# Mutating a minibinder against a Halorussus DUF7344 protein

The target, a DUF7344 domain-containing protein from Halorussus: MTPRHSPESDGPERGRSAEVDATFAVLSAAERRHALYYLRERESATLDELATVVAGWLRAREDEAGVATPEDRERVRAELHHVHLPRLAAAGIVCYDLDSGEVTLRALPAFLDATIERSLATDRERGGGSRDAPGD

The starting binder, an 87-residue minibinder: SSRYFRSPKIRILFREVEEAVRRLGGNPDELVKALLKIFERLSDEEVLAFLRVAQNFLAEKMPREVAREIARRAQREYFDEQFSRAQ

Predicted starting complex, target first:
Amino acid sequence: MTPRHSPESDGPERGRSAEVDATFAVLSAAERRHALYYLRERESATLDELATVVAGWLRAREDEAGVATPEDRERVRAELHHVHLPRLAAAGIVCYDLDSGEVTLRALPAFLDATIERSLATDRERGGGSRDAPGD
Amino acid sequence: SSRYFRSPKIRILFREVEEAVRRLGGNPDELVKALLKIFERLSDEEVLAFLRVAQNFLAEKMPREVAREIARRAQREYFDEQFSRAQ
């Protein structure tokens, strides 16, 4: 009798299993992904800077919408402020200073860091610009 | 006086877009490149603000959907670059 569920095969609740779940939660929103892409290269940015680049990216994918508007930027800013940055801060990934609006990247767990790199490549391909699928 | 230009920087850039249209006609690929070259001198926030002005100006000179596509392509290429590795 060797059920699949045994203490040895389940070992310590794998920190990696919890880390994977947390990584998916963090990366499930395009706004959080793009905030992290930007911060990963610059280490810090203000809420206003993030709102600008994320709004520019989101609107560029909406074929009928034209270019980003000030209203788009303010909507993205509100979502970053109220939803996305608090979630990243609660996950320990950023420090978000409400007084200055400064957002600072903390050290990324290795799995999240590697996953960000892959998600960036996918997000760039979904933009439709550079897909050269050799499988033609 | 109440001029239509809000800042000297925007007026200079508006003239550069006007000259690019005159020189390049309605060639979308070349106009996108010209816009991206102008954007190299702008902050991200200035690019976002300028894109709207540029789209409206282009729409006065060419079919609206062409102007929209040029501005959208420039926006996409510019902001995609902001998520790549910084130099």

The site combines a largely aromatic patch of the target (H34, Y37, Y38, V53, W57) with a loop running from E62 to T69. Charged target residues, including E41, R42, R61, R73 and R124, lie around them. The binder faces this surface with helices 4 and 5 and its C-terminal tail.

Every structure and effect described here is a computational prediction for the interface, not a measurement. Each mutant is built from the current lead, initially the starting binder, and compared with it.

## 1. Q82M

Q: What does Q82M, at the end of binder helix 5, do?

A: It is predicted to impair binding, and the starting binder remains the lead. Q82 hydrogen-bonds through its backbone to target R42, whereas the mutant cannot be placed reliably on the target. Methionine has the same backbone atoms, so the original contact does not explain the loss.

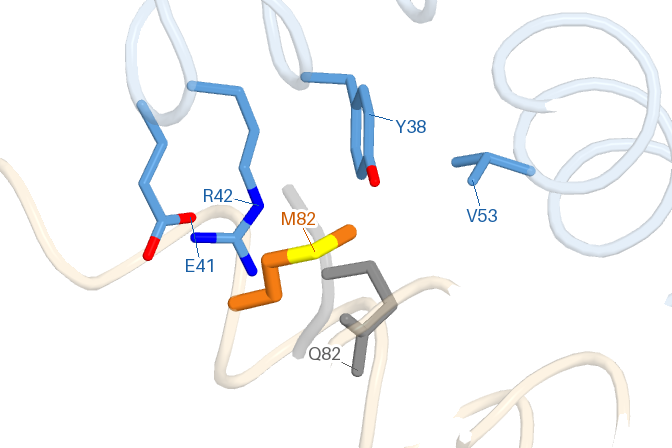
Q82M near target Y38, E41, R42 and V53, with the old side chain gray, the new one orange and target residues blue. In every panel, a dashed line is a polar contact in that particular model; the text follows the consensus of the predictions, so the two can differ.

## 2. F79E

Q: How does the binder fare with F79E in helix 5?

A: Computed binding goes down sharply, and the mutation is dropped. F79 rests against target V53 and G56, while the glutamate mutant has no dependable docking position. A valine and a glycine suit a flat, nonpolar ring and offer no compensating charge, so burying a carboxylate there is probably costly.

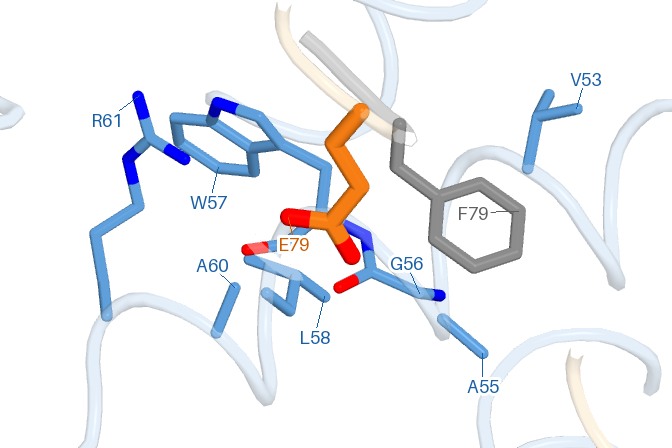
F79E, laid onto the earlier design's pose, near target V53, G56, W57 and A60.

## 3. L51I and F79L

Q: What follows from L51I in helix 4 together with F79L?

A: The pair is predicted to be very damaging, so neither is kept. Binder L51 lies against target V67, and F79 covers target V53 and G56. Both replacements are hydrophobic, yet no trustworthy complex emerges. Shape may matter as well as greasiness, though the two mutations cannot be judged separately here.

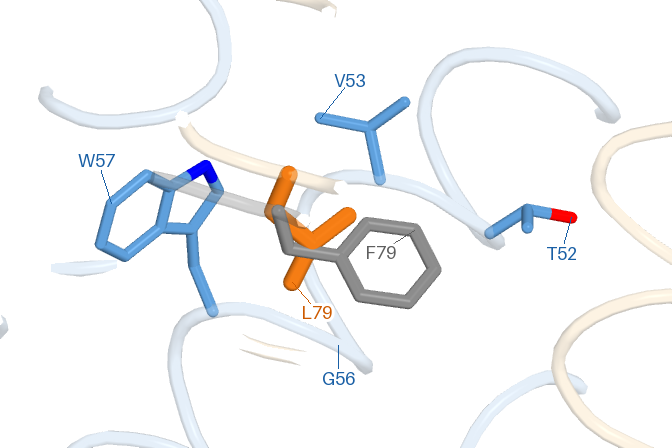
F79L beside target T52, V53, G56 and W57.

## 4. R76E and F79L

Q: What happens when helix 5 carries both R76E and F79L?

A: This mutant is predicted to bind far worse and is set aside. Binder R76 touches target A60 and G127 and hydrogen-bonds to the G127 backbone, but it also sits near the positive target R61. Glutamate could relieve that repulsion, at the cost of the hydrogen bond. The mutant's placement is uncertain, and F79L, common to this mutant and the previous one, may be responsible.

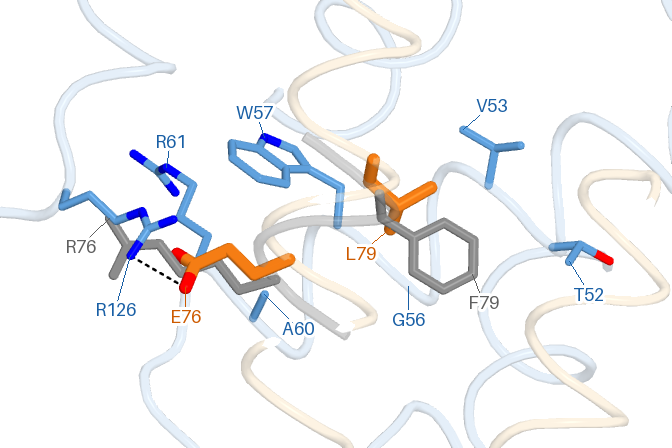
R76E and F79L near target V53, G56, W57, A60 and R61.

## 5. A71L

Q: What is the effect of A71L in helix 5?

A: It is predicted to be tolerated, with no real gain, and is not carried forward. Alanine only grazes target V67, and the larger leucine does no more. Elsewhere, binder E81 gains a salt bridge to target R124, while binder D80 loses its bridge to target R61. Binder Q55 also leaves target V67, and binder Q75 loses its bond to the target G56 backbone. Position 71 appears peripheral.

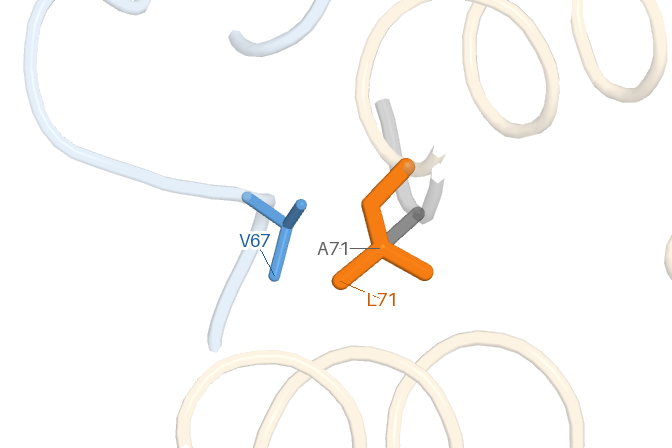
A71L next to target V67.

## 6. R72E and R85Q

Q: How does R72E in helix 5 combine with R85Q in the tail?

A: Together they are predicted to impair binding severely, and the lead stands. Binder R72 forms a salt bridge with target D63 and a hydrogen bond to the target A60 backbone, while binder R85 pairs with target E41. The mutant gives up both positive charges and finds no convincing fit. Glutamate may be repelled by the target's acidic E62, D63 and E64, but R85Q could contribute too.

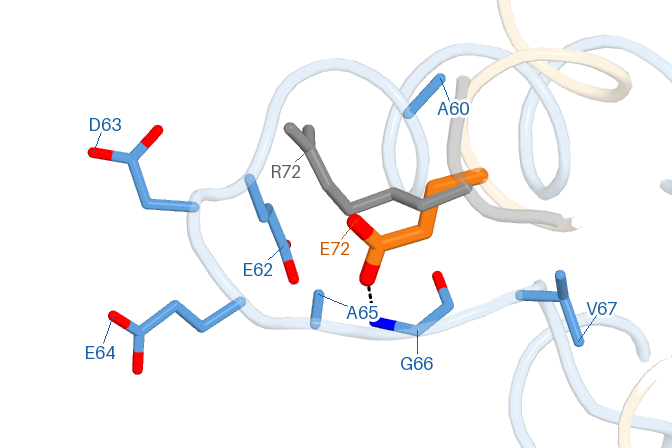
R72E beside target A60, E62, D63 and E64.

## 7. R72K

Q: What does R72K do on its own?

A: It is predicted to improve binding, and this mutant becomes the current lead. Lysine gives up arginine's contacts with target A60 and D63, instead hydrogen-bonding to the backbone of target E62 and A65 and lying against G66. Its compact ammonium group probably suits the loop's carbonyl oxygens.

Binder L48 also gains contact with target T69 and P70, and binder D80 hydrogen-bonds to target W57. Binder S84 loses its bond to target R124.

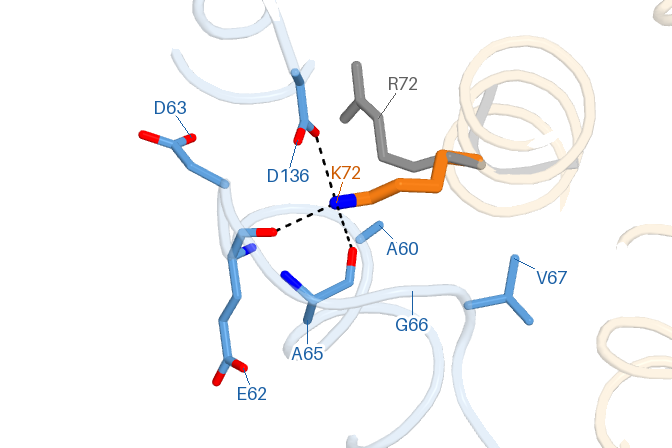
R72K with target A60, E62, D63, A65 and G66.

## 8. Q75W and S84L

Q: What comes of Q75W in helix 5 plus S84L in the tail?

A: Computed binding falls steeply, and both are discarded. Binder Q75 hydrogen-bonds to the backbone of target G56 and A68, nestling among A60, V67 and A68. Binder S84 merely brushes target E41 and R124. No reliable arrangement is found for the mutant. Tryptophan is the likelier cause, being bulky and unable to reproduce the amide's bonds, but it is not tested alone.

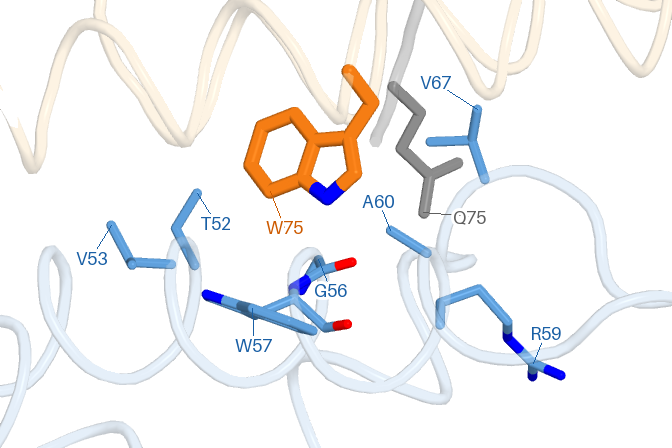
Q75W among target G56, W57, A60 and V67.

## 9. L51I

Q: How does L51I fare as a single mutation?

A: The mutant is predicted to bind worse, so leucine stays. Isoleucine still meets target V67, but nearby binder L48 loses target T69 and P70, while binder S84 regains its hydrogen bond to target R124. Isoleucine branches closer to the backbone than leucine does, which may shift how helix 4 sits against the target loop.

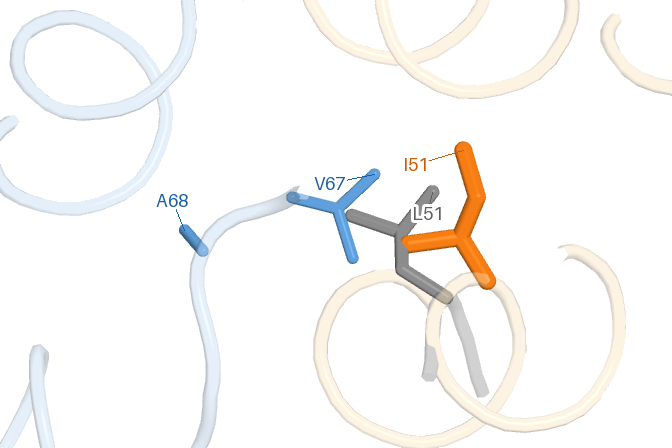
L51I beside target V67 and A68.

## 10. L48Y and A49H

Q: What do the neighbouring mutations L48Y and A49H do in helix 4?

A: They are predicted to be highly damaging, and the lead is unchanged. Binder L48 fits among target T52, A68, T69 and P70, while binder A49 only skims P70. With two larger, more polar side chains, the binder has no well-defined position. A buried tyrosine hydroxyl or crowding by histidine could each account for this.

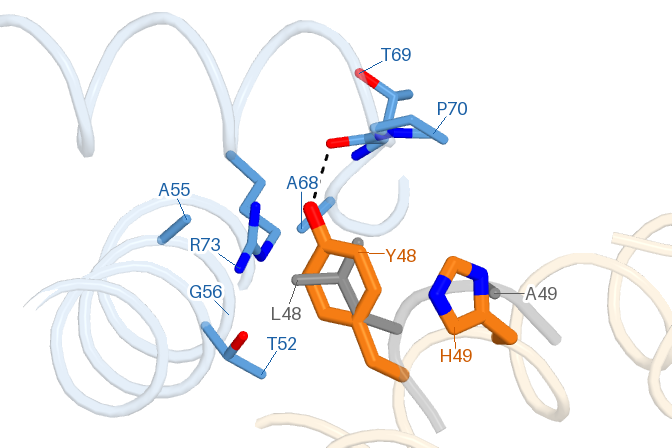
L48Y and A49H near target T52, A68, T69, P70 and R73.

## 11. L48F and K72Q

Q: What results from pairing L48F with K72Q?

A: Computed binding stays about level, and the pair is not adopted. Phenylalanine keeps target T52, A68 and T69 and trades P70 for A55 and R73, so an aromatic ring can fit here. Glutamine still touches target G66 but lacks lysine's hydrogen bonds to the loop.

Among other shifts, binder D44 gains a hydrogen bond to target Y38, and binder Q75 loses its bond to the target G56 backbone. Gains and losses may cancel.

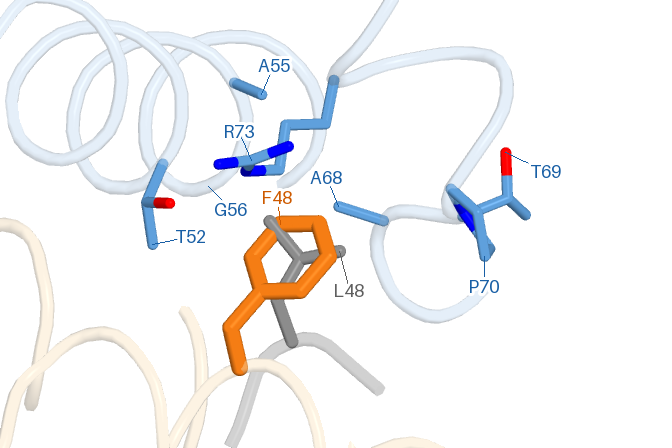
L48F among target T52, A55, A68, T69 and R73.

## 12. D44P and Q55A

Q: What is the outcome of D44P with Q55A, both in helix 4?

A: The combination is predicted to be advantageous and joins R72K in the current lead. Binder D44 lay against target V53, whereas proline only lightly meets T52 and V53. Binder Q55 touched target V67, whereas alanine has no lasting partner.

The contacts shrink, so they do not explain the gain. Removing a charge beside a nonpolar residue might help, as might proline's rigidity or alanine's preference for helices, but neither mutation can claim the credit alone.

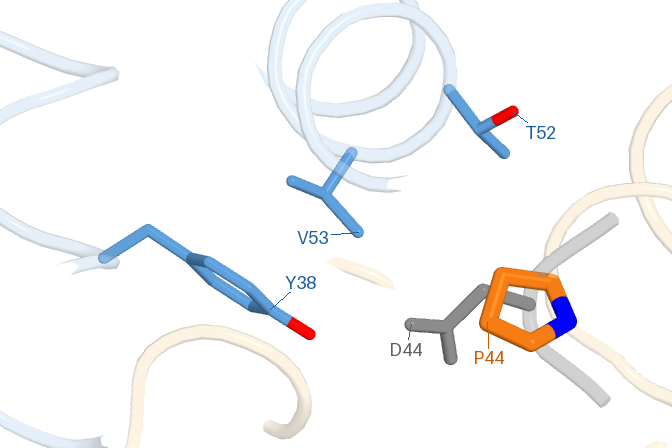
D44P near target Y38, T52 and V53.

## 13. R76N and F83E

Q: How does helix 5 respond to R76N and F83E?

A: Computed binding drops a long way, and neither is retained. In the current lead, binder R76 leans on target A60, and binder F83 is surrounded by target H34, Y37, Y38, V53 and W57. The mutant cannot be docked with any certainty. Putting a charge into that largely aromatic pocket is the more plausible cause, although R76N may add to it.

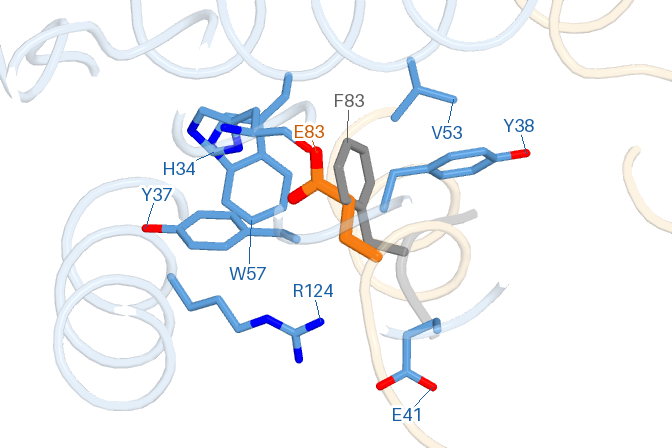
F83E amid target H34, Y37, Y38, V53 and W57.

## 14. F83Y

Q: What difference does F83Y make?

A: It is predicted to impair binding, and phenylalanine remains. Tyrosine keeps contact with target Y37, Y38 and W57 but loses H34 and V53. The only chemical difference is a hydroxyl, which suggests that the pocket lacks room or a partner for it and the ring shifts as a result.

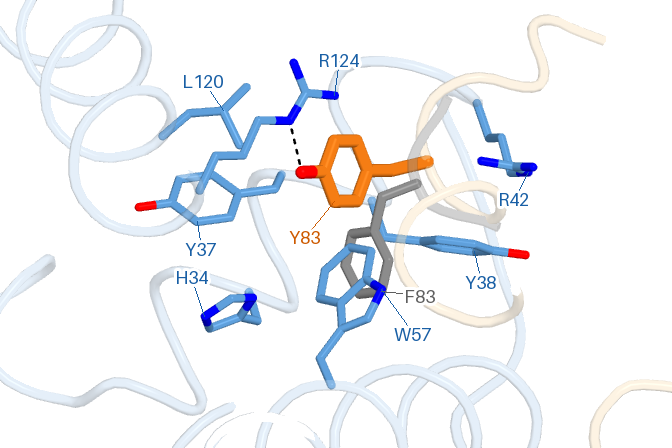
F83Y with target H34, Y37, Y38 and W57.

## 15. R85P and A86R

Q: What happens with R85P and A86R in the binder's tail?

A: Computed binding goes up, and the current lead takes on both. Proline replaces the salt bridge to target E41 with simple contact against that residue. Binder A86 had no consistent partner, whereas arginine lies along target R42 despite their shared positive charge. Binder R76 also recovers its contact and backbone hydrogen bond with target G127.

Proline may stiffen the tail, and arginine adds contact surface, but their separate contributions are unknown.

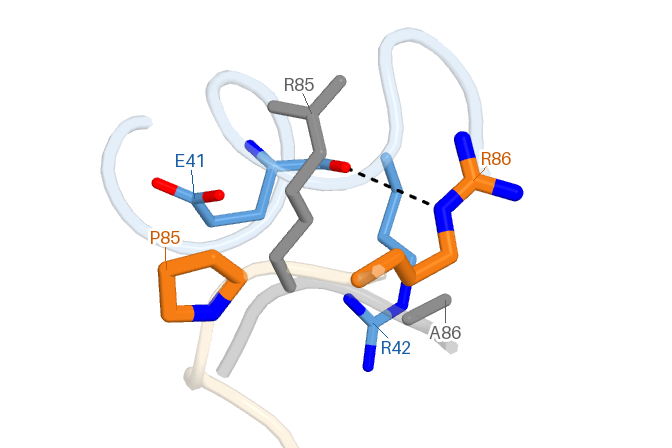
R85P and A86R beside target E41 and R42.

## 16. F83W and S84L

Q: What do F83W and S84L do together?

A: The mutant is predicted to bind much worse and is passed over. Tryptophan loses phenylalanine's close fit in the aromatic pocket and only grazes target Y38 and R42, suggesting that it is too large. Leucine at 84 loses the backbone hydrogen bond to target R42 and scarcely reaches target E41 and L120. Binder K72 also lets go of the target R59 backbone. S84L may share the blame.

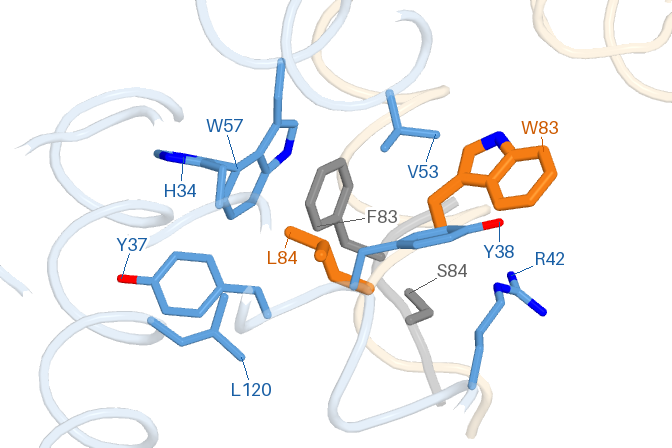
F83W and S84L near target H34, Y37, Y38, R42, W57 and L120.

## 17. E45W and Q82L

Q: How does E45W in helix 4 fare alongside Q82L?

A: Binding is predicted to be essentially unchanged, so the lead stays. Tryptophan exchanges a salt bridge with target R73 for contact with P70 and R73, and binder L48 regains target T69 and P70. Leucine at 82 preserves the backbone bond to target R42 but loses target V53. Its tolerance here argues against hydrophobicity alone explaining the Q82M result.

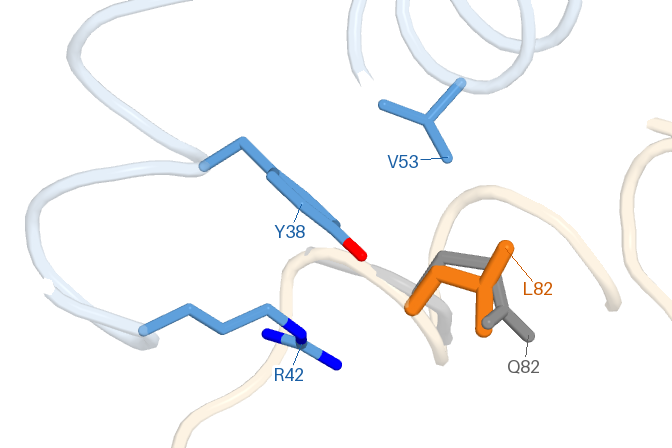
Q82L beside target Y38, R42 and V53.

## 18. E45W and S84E

Q: What does E45W do when combined with S84E?

A: This pair is predicted to be tolerated without benefit, and it is not kept. Tryptophan again rests on target P70 and R73, with binder L48 reaching T69 and P70. Glutamate at 84 swaps the backbone bond to target R42 for a salt bridge with target R124.

Binder K72 exchanges a backbone bond to target R59 for one to D63, and binder R68 loses its bond to the target A65 backbone. These trades appear to balance.

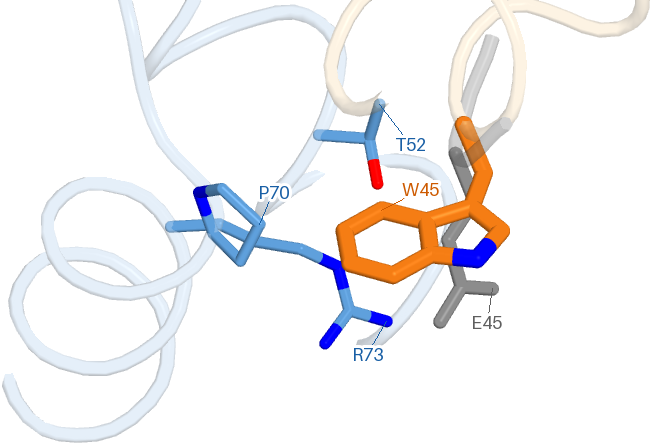
E45W near target T52, P70 and R73.

## The final design

The best design overall is mutant 15, carrying D44P, Q55A, R72K, R85P and A86R. It is predicted to bind far better than the starting binder, and its interface is modelled with confidence.

Its sequence: SSRYFRSPKIRILFREVEEAVRRLGGNPDELVKALLKIFERLSPEEVLAFLRVAANFLAEKMPREVAREIAKRAQREYFDEQFSPRQ

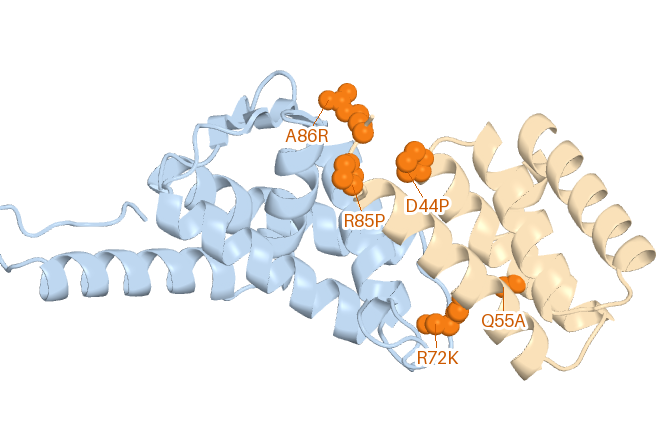
The final complex, with the target pale blue, the binder pale orange and the side chains that differ from the start as orange spheres.

## What this target wants from a binder

The predictions favor a nonpolar core built on binder F83, in the pocket of target H34, Y37, Y38, V53 and W57, and binder F79, over target T52, V53 and G56. Leucines at binder positions 48 and 51 extend that core toward target A68 and V67, and phenylalanine at 48 is tolerated alongside K72Q.

Around the core, they favor side chains that hydrogen-bond to the target backbone: lysine at 72, glutamine at 75 and arginine at 76, although the last two are only changed in pairs. The final model also pairs binder D80 with target R61. At the edges, P44 with A55 and P85 with R86 are favored as combinations, while positions 45 and 71 accept larger hydrophobic residues without predicted gain.

The clearest mutations to avoid are F79E, F83Y, L51I and Q82M, each predicted to be damaging alone. Evidence from pairs also counts against F79L, F83E, F83W, Q75W, R72E and L48Y with A49H. Overall, the predictions favor keeping the core's shape exact and free of charge while varying the rim.